Q: The target is the lipoprotein LpqN from Cellulomonas, possibly just one domain of it: MTRTVRFPSDAFPAFPAIELDHPQGWAPGAGVGVVLAVTKRVAPRTFQPLVGVSVARFAPGYTLQDAIDTVLASVAPLAQYSELGRADLDVLGLPGFRIEGAFVHPQVGGLVQAARITVVDHGSAVDFVQITGTCTAVQAKGTLDEIRSIQASARLG

The starting binder is a nanobody: QVQLVESGGGLVQAGGSLRLSCAASERTFRFYSMGWFRQAPGKEREFVAAIGWGGGSTDYADSVKGRFTISRDNNKNTISLQMNSLKPEDTAVYYCAARHYLLFGYDPRTYEHWGQGTQVTVSS

Folding the sequences together gives this model.
Amino acid sequence: MTRTVRFPSDAFPAFPAIELDHPQGWAPGAGVGVVLAVTKRVAPRTFQPLVGVSVARFAPGYTLQDAIDTVLASVAPLAQYSELGRADLDVLGLPGFRIEGAFVHPQVGGLVQAARITVVDHGSAVDFVQITGTCTAVQAKGTLDEIRSIQASARLG
Amino acid sequence: QVQLVESGGGLVQAGGSLRLSCAASERTFRFYSMGWFRQAPGKEREFVAAIGWGGGSTDYADSVKGRFTISRDNNKNTISLQMNSLKPEDTAVYYCAARHYLLFGYDPRTYEHWGQGTQVTVSS
């Protein structure tokens, strides 16, 4: 007698359905490691601001604090990293965390990066969802608020 | 600081295979997405393949899909590029590159660290 396993199922839950809004001047983008992305149209040879959503799956018991610890560890190798701020806030309508920081990129120069994270607990698995935007320090005056608005629009679909 | 060292380049006949390797020297390798780029004389550096920091997400340029395979060994801090069915137009200097996993897209300028390159020459 044949037995079946299925994705999605209770044991292997679907990944979260996620939506973002973006203003005029942005368009859908792509890249390795993101399930959803938008990029801002800019002049040639200019750093292109971007917002991407990544999802990583963990076993039951993975917590928001574990995800926060991962993000904090991940910024340690960035050159001249300087934290601009952090806060607890809802992300995807769930308890979450945001951190913004600046660092020096060897090809581009000063970058500002904004990350918002949460965990989605399916019972049989936990998904770490991260919404990250990046622009240059020069671009930040006009673009960082757009990035924050795109991040704030993120929701489960 | 991440340092990248490529190896495995050389001369090969069309239809042949090569395997490139790239060793990273930093313990933080696990927080980096990795890629291969190539540059032929007189041309701009072009994307070849990328692999996400967790190893499950890969992407390839259309010109190499089905022929090249990128892989990642986080225990050895290495990535590899298996190149099969090589063509003369694959001739280039191949560069390993790394960027923090929070950066993405196809623009080579988003890559923080680059190797010195390894020459691949495919003869007809």

Where do they meet?

A: On a sheet bearing the target's Q113, Q130 and T132, a helix bearing S74, and loops around V32 and H105. The nanobody mainly uses CDR3, and its numbering is sequential along the chain. Every structure and binding effect here is computed; none is measured.

Q: Is binding lost with Y101→D + Y111→P?

A: Yes, predicted binding declines sharply, and no reliable pose emerges. In CDR3, Y101 lay against the target's S74 and hydrogen-bonded to Q130, while Y111 grazed its H105 and Q107. Aspartate trades a ring for a charge and proline restricts the backbone, so either could be responsible.

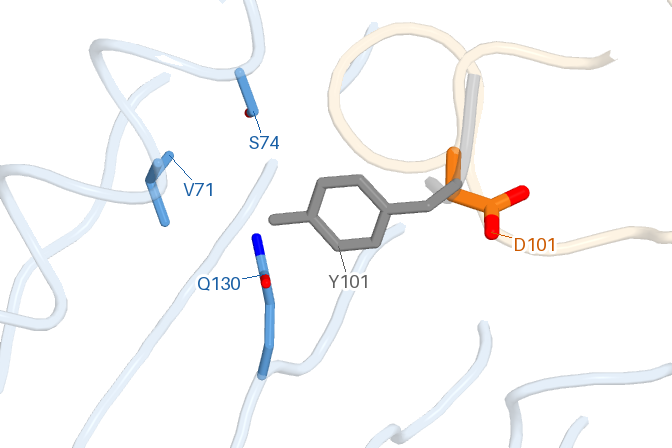
Y101→D laid onto the earlier pose near target V71, S74 and Q130, with the old side chain gray, the new one orange and the target's residues blue. Only one of the repeated predictions is pictured each time, with dashes for its possible hydrogen bonds; the discussion ignores those that don't recur across predictions.

Q: Is binding diminished in the Y101→F variant?

A: No, it is predicted to be enhanced, and this becomes the best design so far. Without its hydroxyl, the ring still meets the target's S74 and Q130 and adds T70, V71 and F128, while the backbone hydrogen-bonds to Q130. This partly hydrophobic pocket between helix and sheet seems to prefer a nonpolar ring.

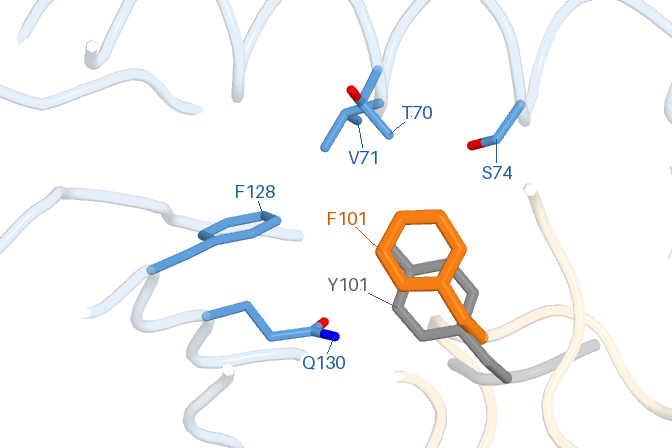
Y101→F with target T70, V71, S74, F128 and Q130.

Q: How does L103→Y rate as a change to binding?

A: Very harmful, by prediction. The CDR3 leucine rested on the target's T134, and with tyrosine there is no dependable pose. The larger, stiffer ring may not fit.

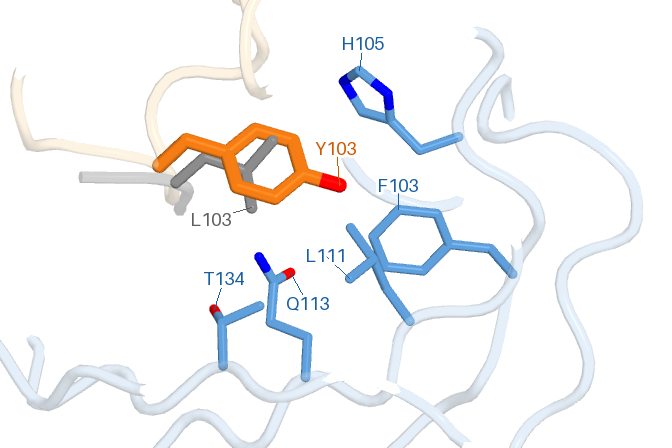
L103→Y with target F103, H105, L111, Q113 and T134.

Q: Is binding enhanced by Y111→R?

A: No, predicted binding is greatly diminished, with no trustworthy pose. Y111 hydrogen-bonded to the target's Q107 through its backbone, which arginine could also do, so the contacts don't explain this. Perhaps the ring supports the shape of CDR3.

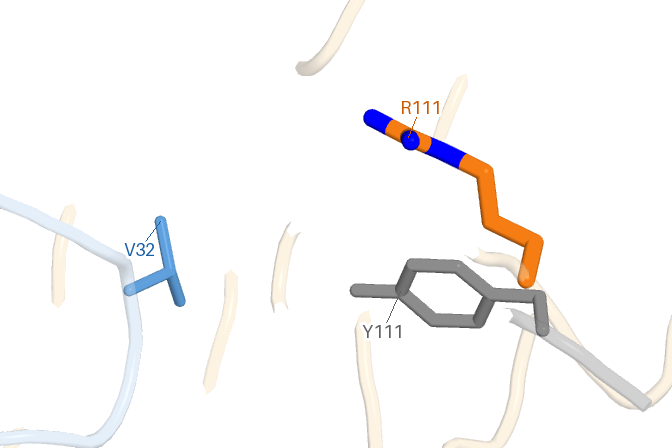
Y111→R with target V32.

Q: If F104→E were made, would binding suffer?

A: No, it would be expected to hold steady, so the best design so far stays. In CDR3, F104 covered the target's V34, L50, G52, S54, Q130 and T132. Glutamate keeps V34 and G52 and hydrogen-bonds to S54, which may offset the lost packing.

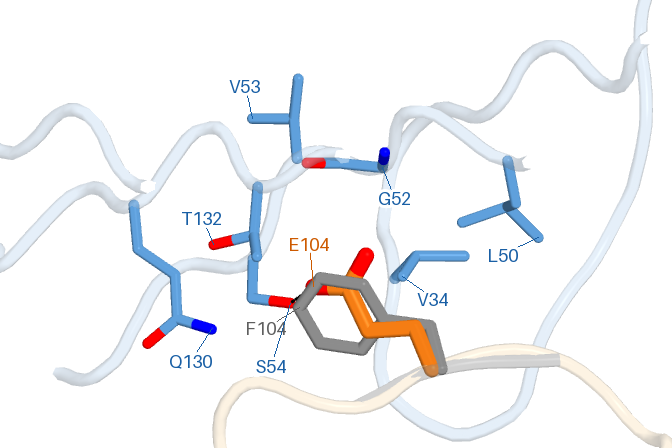
F104→E with target V34, L50, G52, S54, Q130 and T132.

Q: After R99→A, does binding go down?

A: Yes, the prediction has it going far down. R99, at the start of CDR3, hydrogen-bonded to the backbone of the target's V32, whereas alanine makes no lasting contact. The binder's F101 and F104 also lose some packing, suggesting that arginine helps seat the whole loop.

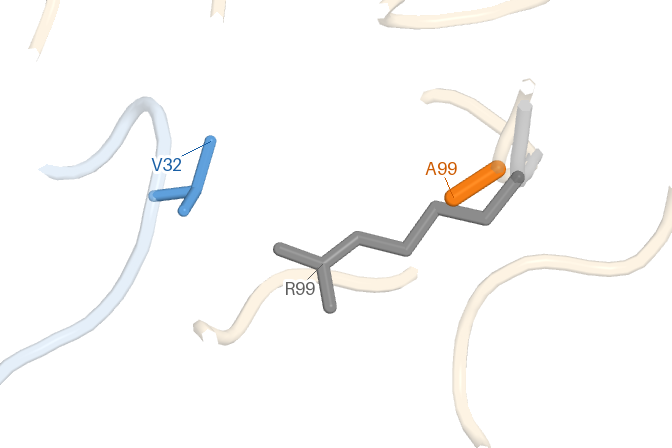
R99→A with target V32.

Q: Is binding lost with Y111→G?

A: Yes, computed binding declines steeply, and the pose is uncertain. The backbone that bonded to the target's Q107 remains, but glycine removes the ring and adds flexibility. That again suggests a structural role for tyrosine.

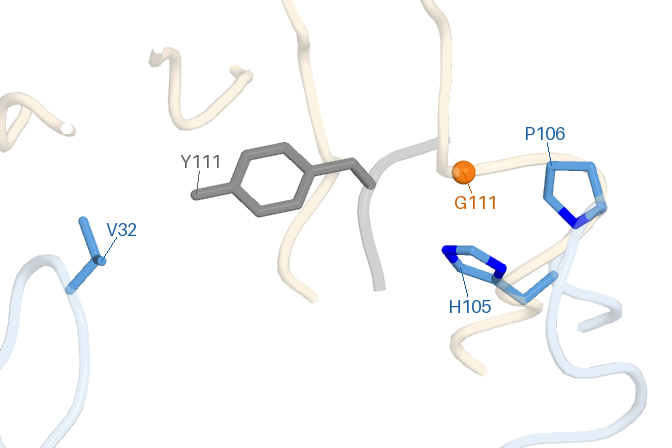
Y111→G laid onto the earlier pose near target V32, H105 and P106.

Q: Is binding diminished in the G54→N variant?

A: No, modelled binding is enhanced, making this the best design so far. The CDR2 glycine only brushed the target's A56, and asparagine also brushes R57 and F58. Such light contacts explain little, though a side chain may begin to fill a gap here.

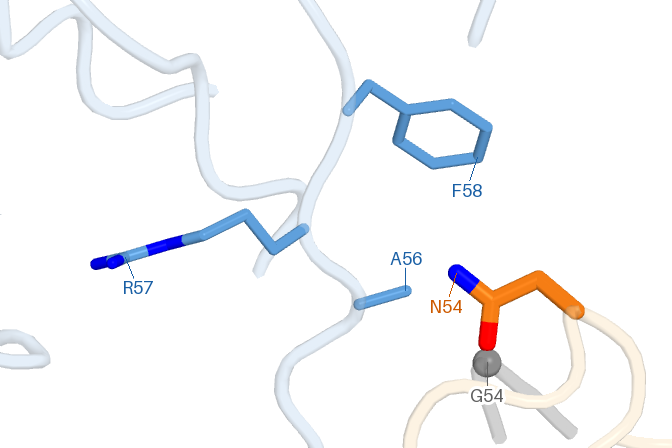
G54→N with target A56, R57 and F58.

Q: How would you rate F104→V + Y106→V?

A: Beneficial, by prediction, and both join Y101→F and G54→N in the best design so far. V104 keeps only V34 of the ring's target contacts, and V106 keeps the target's A30 and G31 but gives up V32. Meanwhile the binder's L102 gains packing and a backbone hydrogen bond at the target's T132, and N54 settles against A56. Smaller side chains may let CDR3 sit closer, but neither mutation can be credited alone.

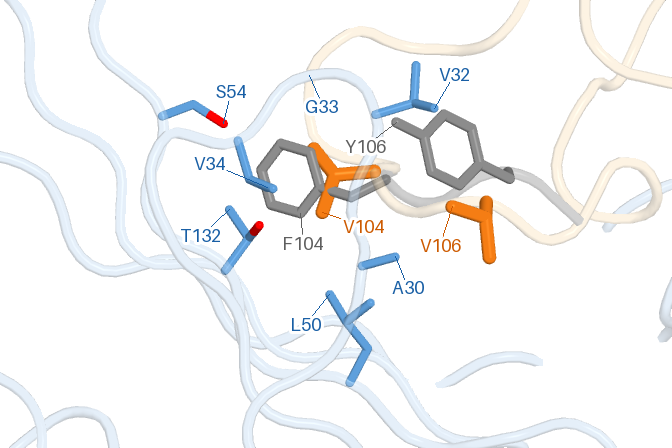
F104→V + Y106→V with target A30, V32, G33, V34, L50, S54 and T132.

Q: Is binding enhanced by H100→V + L103→Y?

A: No, it is predicted to be much diminished, without a reliable pose. In CDR3, H100 hydrogen-bonded to the target's S74 and leaned on L78, while L103 now lay against the target's F103. Valine cannot make histidine's side-chain bonds, but L103→Y was already damaging alone, so the cost of H100→V is unknown.

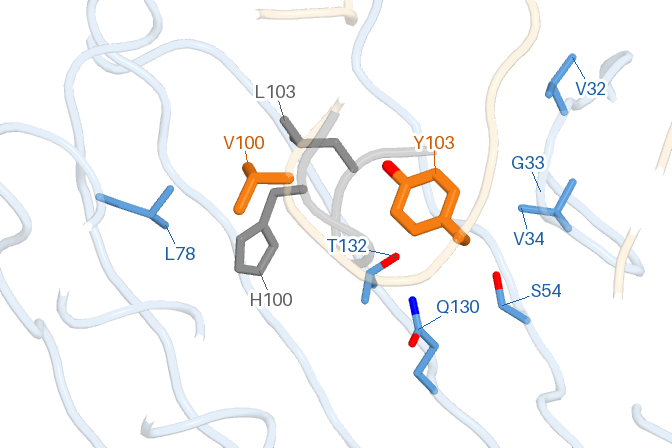
H100→V + L103→Y laid onto the earlier pose near target V32, V34, S54, L78, Q130 and T132.

Q: If A50→V + Y111→H were made, would binding suffer?

A: Yes, it would be expected to suffer. In CDR2, V50 presses on the target's V32, which alanine only grazed, while H111 loses tyrosine's faint touch there. The binder's D59 and G105 lose their hydrogen bonds to the target's G33 and V32. Either crowding by valine or loss of the tyrosine could be disturbing the fit.

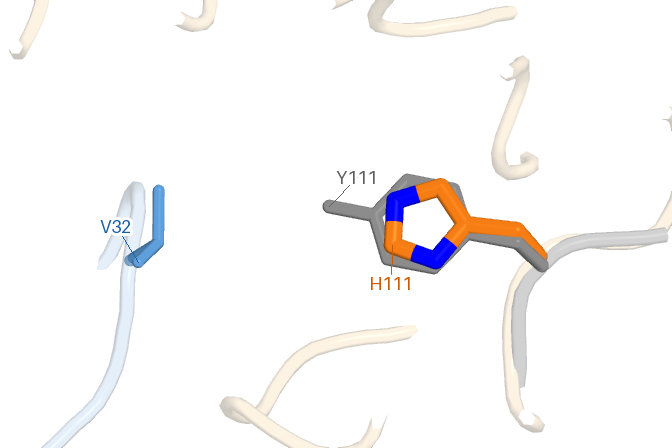
Y111→H with target V32.

Q: After L102→V, does binding go down?

A: Yes, predicted binding goes down a long way. This CDR3 leucine nestled against the target's Q113, A115 and T132, with backbone hydrogen bonds to Q113 and T132. Valine keeps only the packing on Q113. It is shorter and branches nearer the backbone, so it probably cannot sit as deeply.

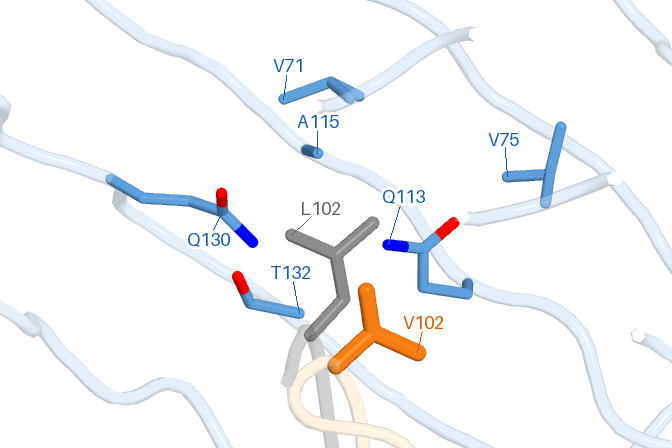
L102→V with target V71, V75, Q113, A115, Q130 and T132.

Q: Is binding lost with N54→I?

A: No, it's predicted to be preserved, and asparagine stays. In the best design so far, N54 rests on the target's A56 and F58 and hydrogen-bonds to the backbone of R57. Isoleucine keeps the packing without the bond, so filling the space may matter more than polarity.

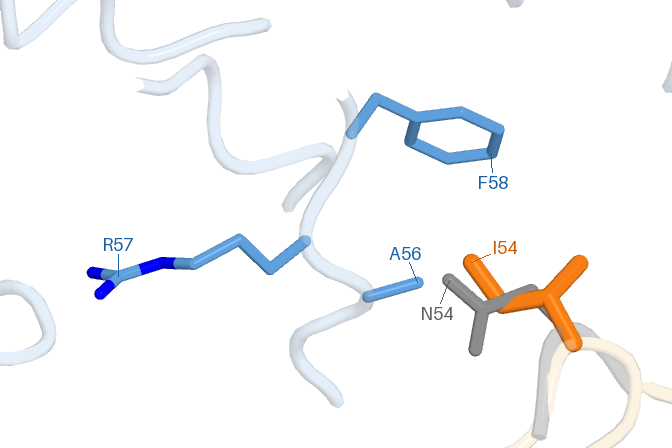
N54→I with target A56, R57 and F58.

Q: Is binding diminished in the F101→S variant?

A: Yes, severely, according to the prediction. The ring sat among the target's T70, V71, S74, F128 and Q130, where serine holds no stable contact. The binder's W53, N54 and D59 lose contacts too, so this ring likely anchors more than its own pocket.

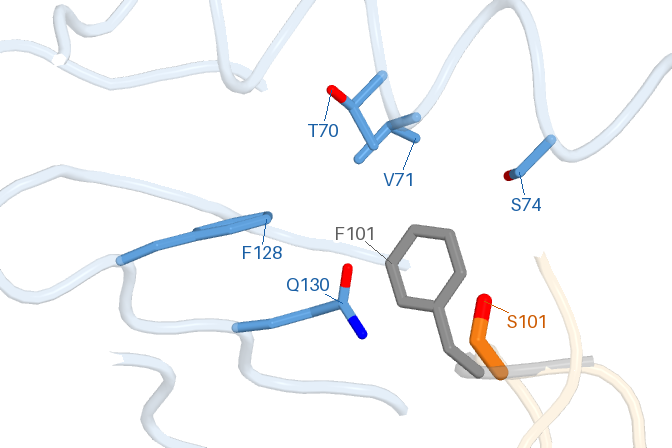
F101→S with target T70, V71, S74, F128 and Q130.

Q: How does V106→L rate?

A: Most likely neutral for predicted binding, so valine stays. Both side chains lie against the target's A30 and G31, and leucine's extra length finds no new partner on that loop.

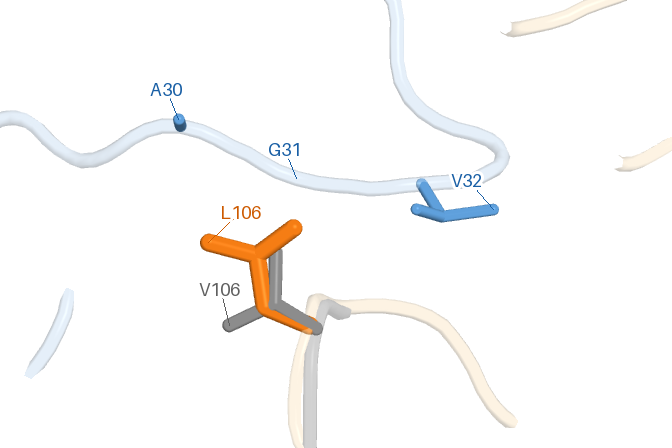
V106→L with target A30, G31 and V32.

Q: Is binding enhanced by F31→I + W53→L?

A: No, computed binding is strongly diminished. In CDR1, F31 covered T70, A73 and S74 on the target's helix, and isoleucine keeps only S74. In CDR2, W53 spanned the target's A56, F58, T70 and F128, a patch that leucine hardly reaches. Broad rings seem to suit this surface, though the two losses cannot be separated.

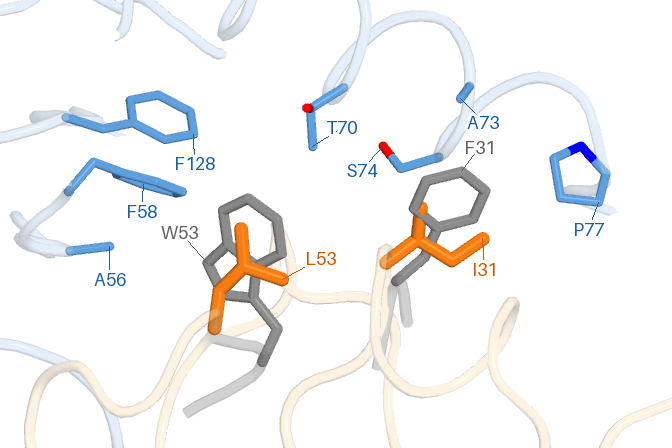
F31→I + W53→L with target A56, F58, T70, A73, S74, P77 and F128.

Q: If L103→S were made, would binding suffer?

A: Yes, modelled binding would suffer. Leucine lay against the target's F103, whereas serine only skims Q113, and the binder's L102 and G105 each lose a backbone hydrogen bond. Taken with the tyrosine result, this suggests a spot for a medium-sized hydrophobic side chain.

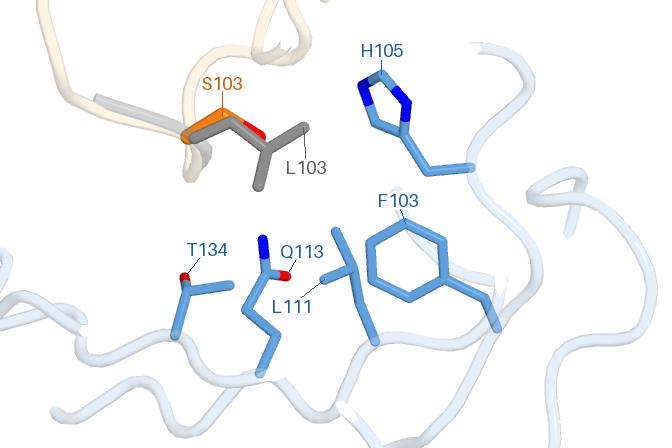
L103→S with target F103, H105, L111, Q113 and T134.

Q: After T110→R, does binding go down?

A: Yes, it is predicted to go down. Arginine keeps this CDR3 threonine's packing on the target's F47 and backbone bond to H105, and adds contact with L50 and a hydrogen bond to the backbone of Q48. However, the binder's L102 loses its backbone bonds to the target's Q113 and T132. The long side chain may win contacts at the edge by shifting the center.

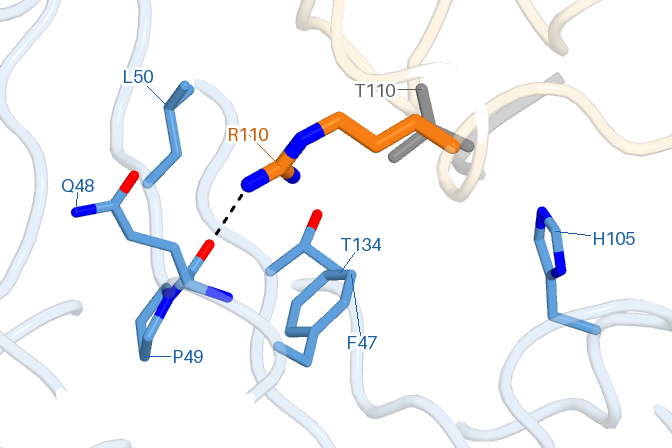
T110→R with target F47, Q48, L50 and H105.

Q: Which design is best overall?

A: The one carrying G54→N + Y101→F + F104→V + Y106→V. It is predicted to bind far better than the start, and its modelled interface is well defined.

Its sequence is: QVQLVESGGGLVQAGGSLRLSCAASERTFRFYSMGWFRQAPGKEREFVAAIGWNGGSTDYADSVKGRFTISRDNNKNTISLQMNSLKPEDTAVYYCAARHFLLVGVDPRTYEHWGQGTQVTVSS

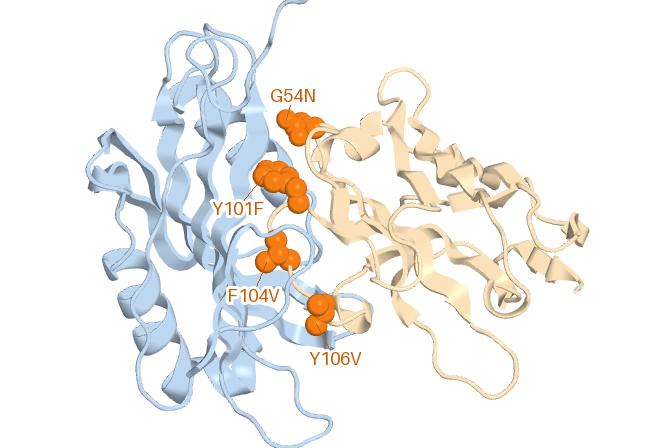
The final complex, with the target pale blue, the binder pale orange and the side chains that differ from the start as orange spheres.

Q: What does this target want from a binder?

A: The predictions favor a CDR3 anchored by phenylalanine at 101 between the target's helix and sheet, leucine at 102 against its Q113, A115 and T132, and leucine at 103 against its F103. They also favor R99, which bonds to the backbone of the target's V32, and Y111, despite its sparse contacts. The binder's H100, F31 and W53 look worth keeping, though each was changed only in a pair.

There is more freedom elsewhere in the binder. Position 54 takes asparagine or isoleucine, 104 and 106 do well as a pair of valines, and 106 also accepts leucine.

The predictions argue against serine at 101 or 103, valine at 102, tyrosine at 103, arginine at 110, and removing R99 or Y111. Extra contacts do not appear to pay when they cost the backbone hydrogen bonds at the center of the interface.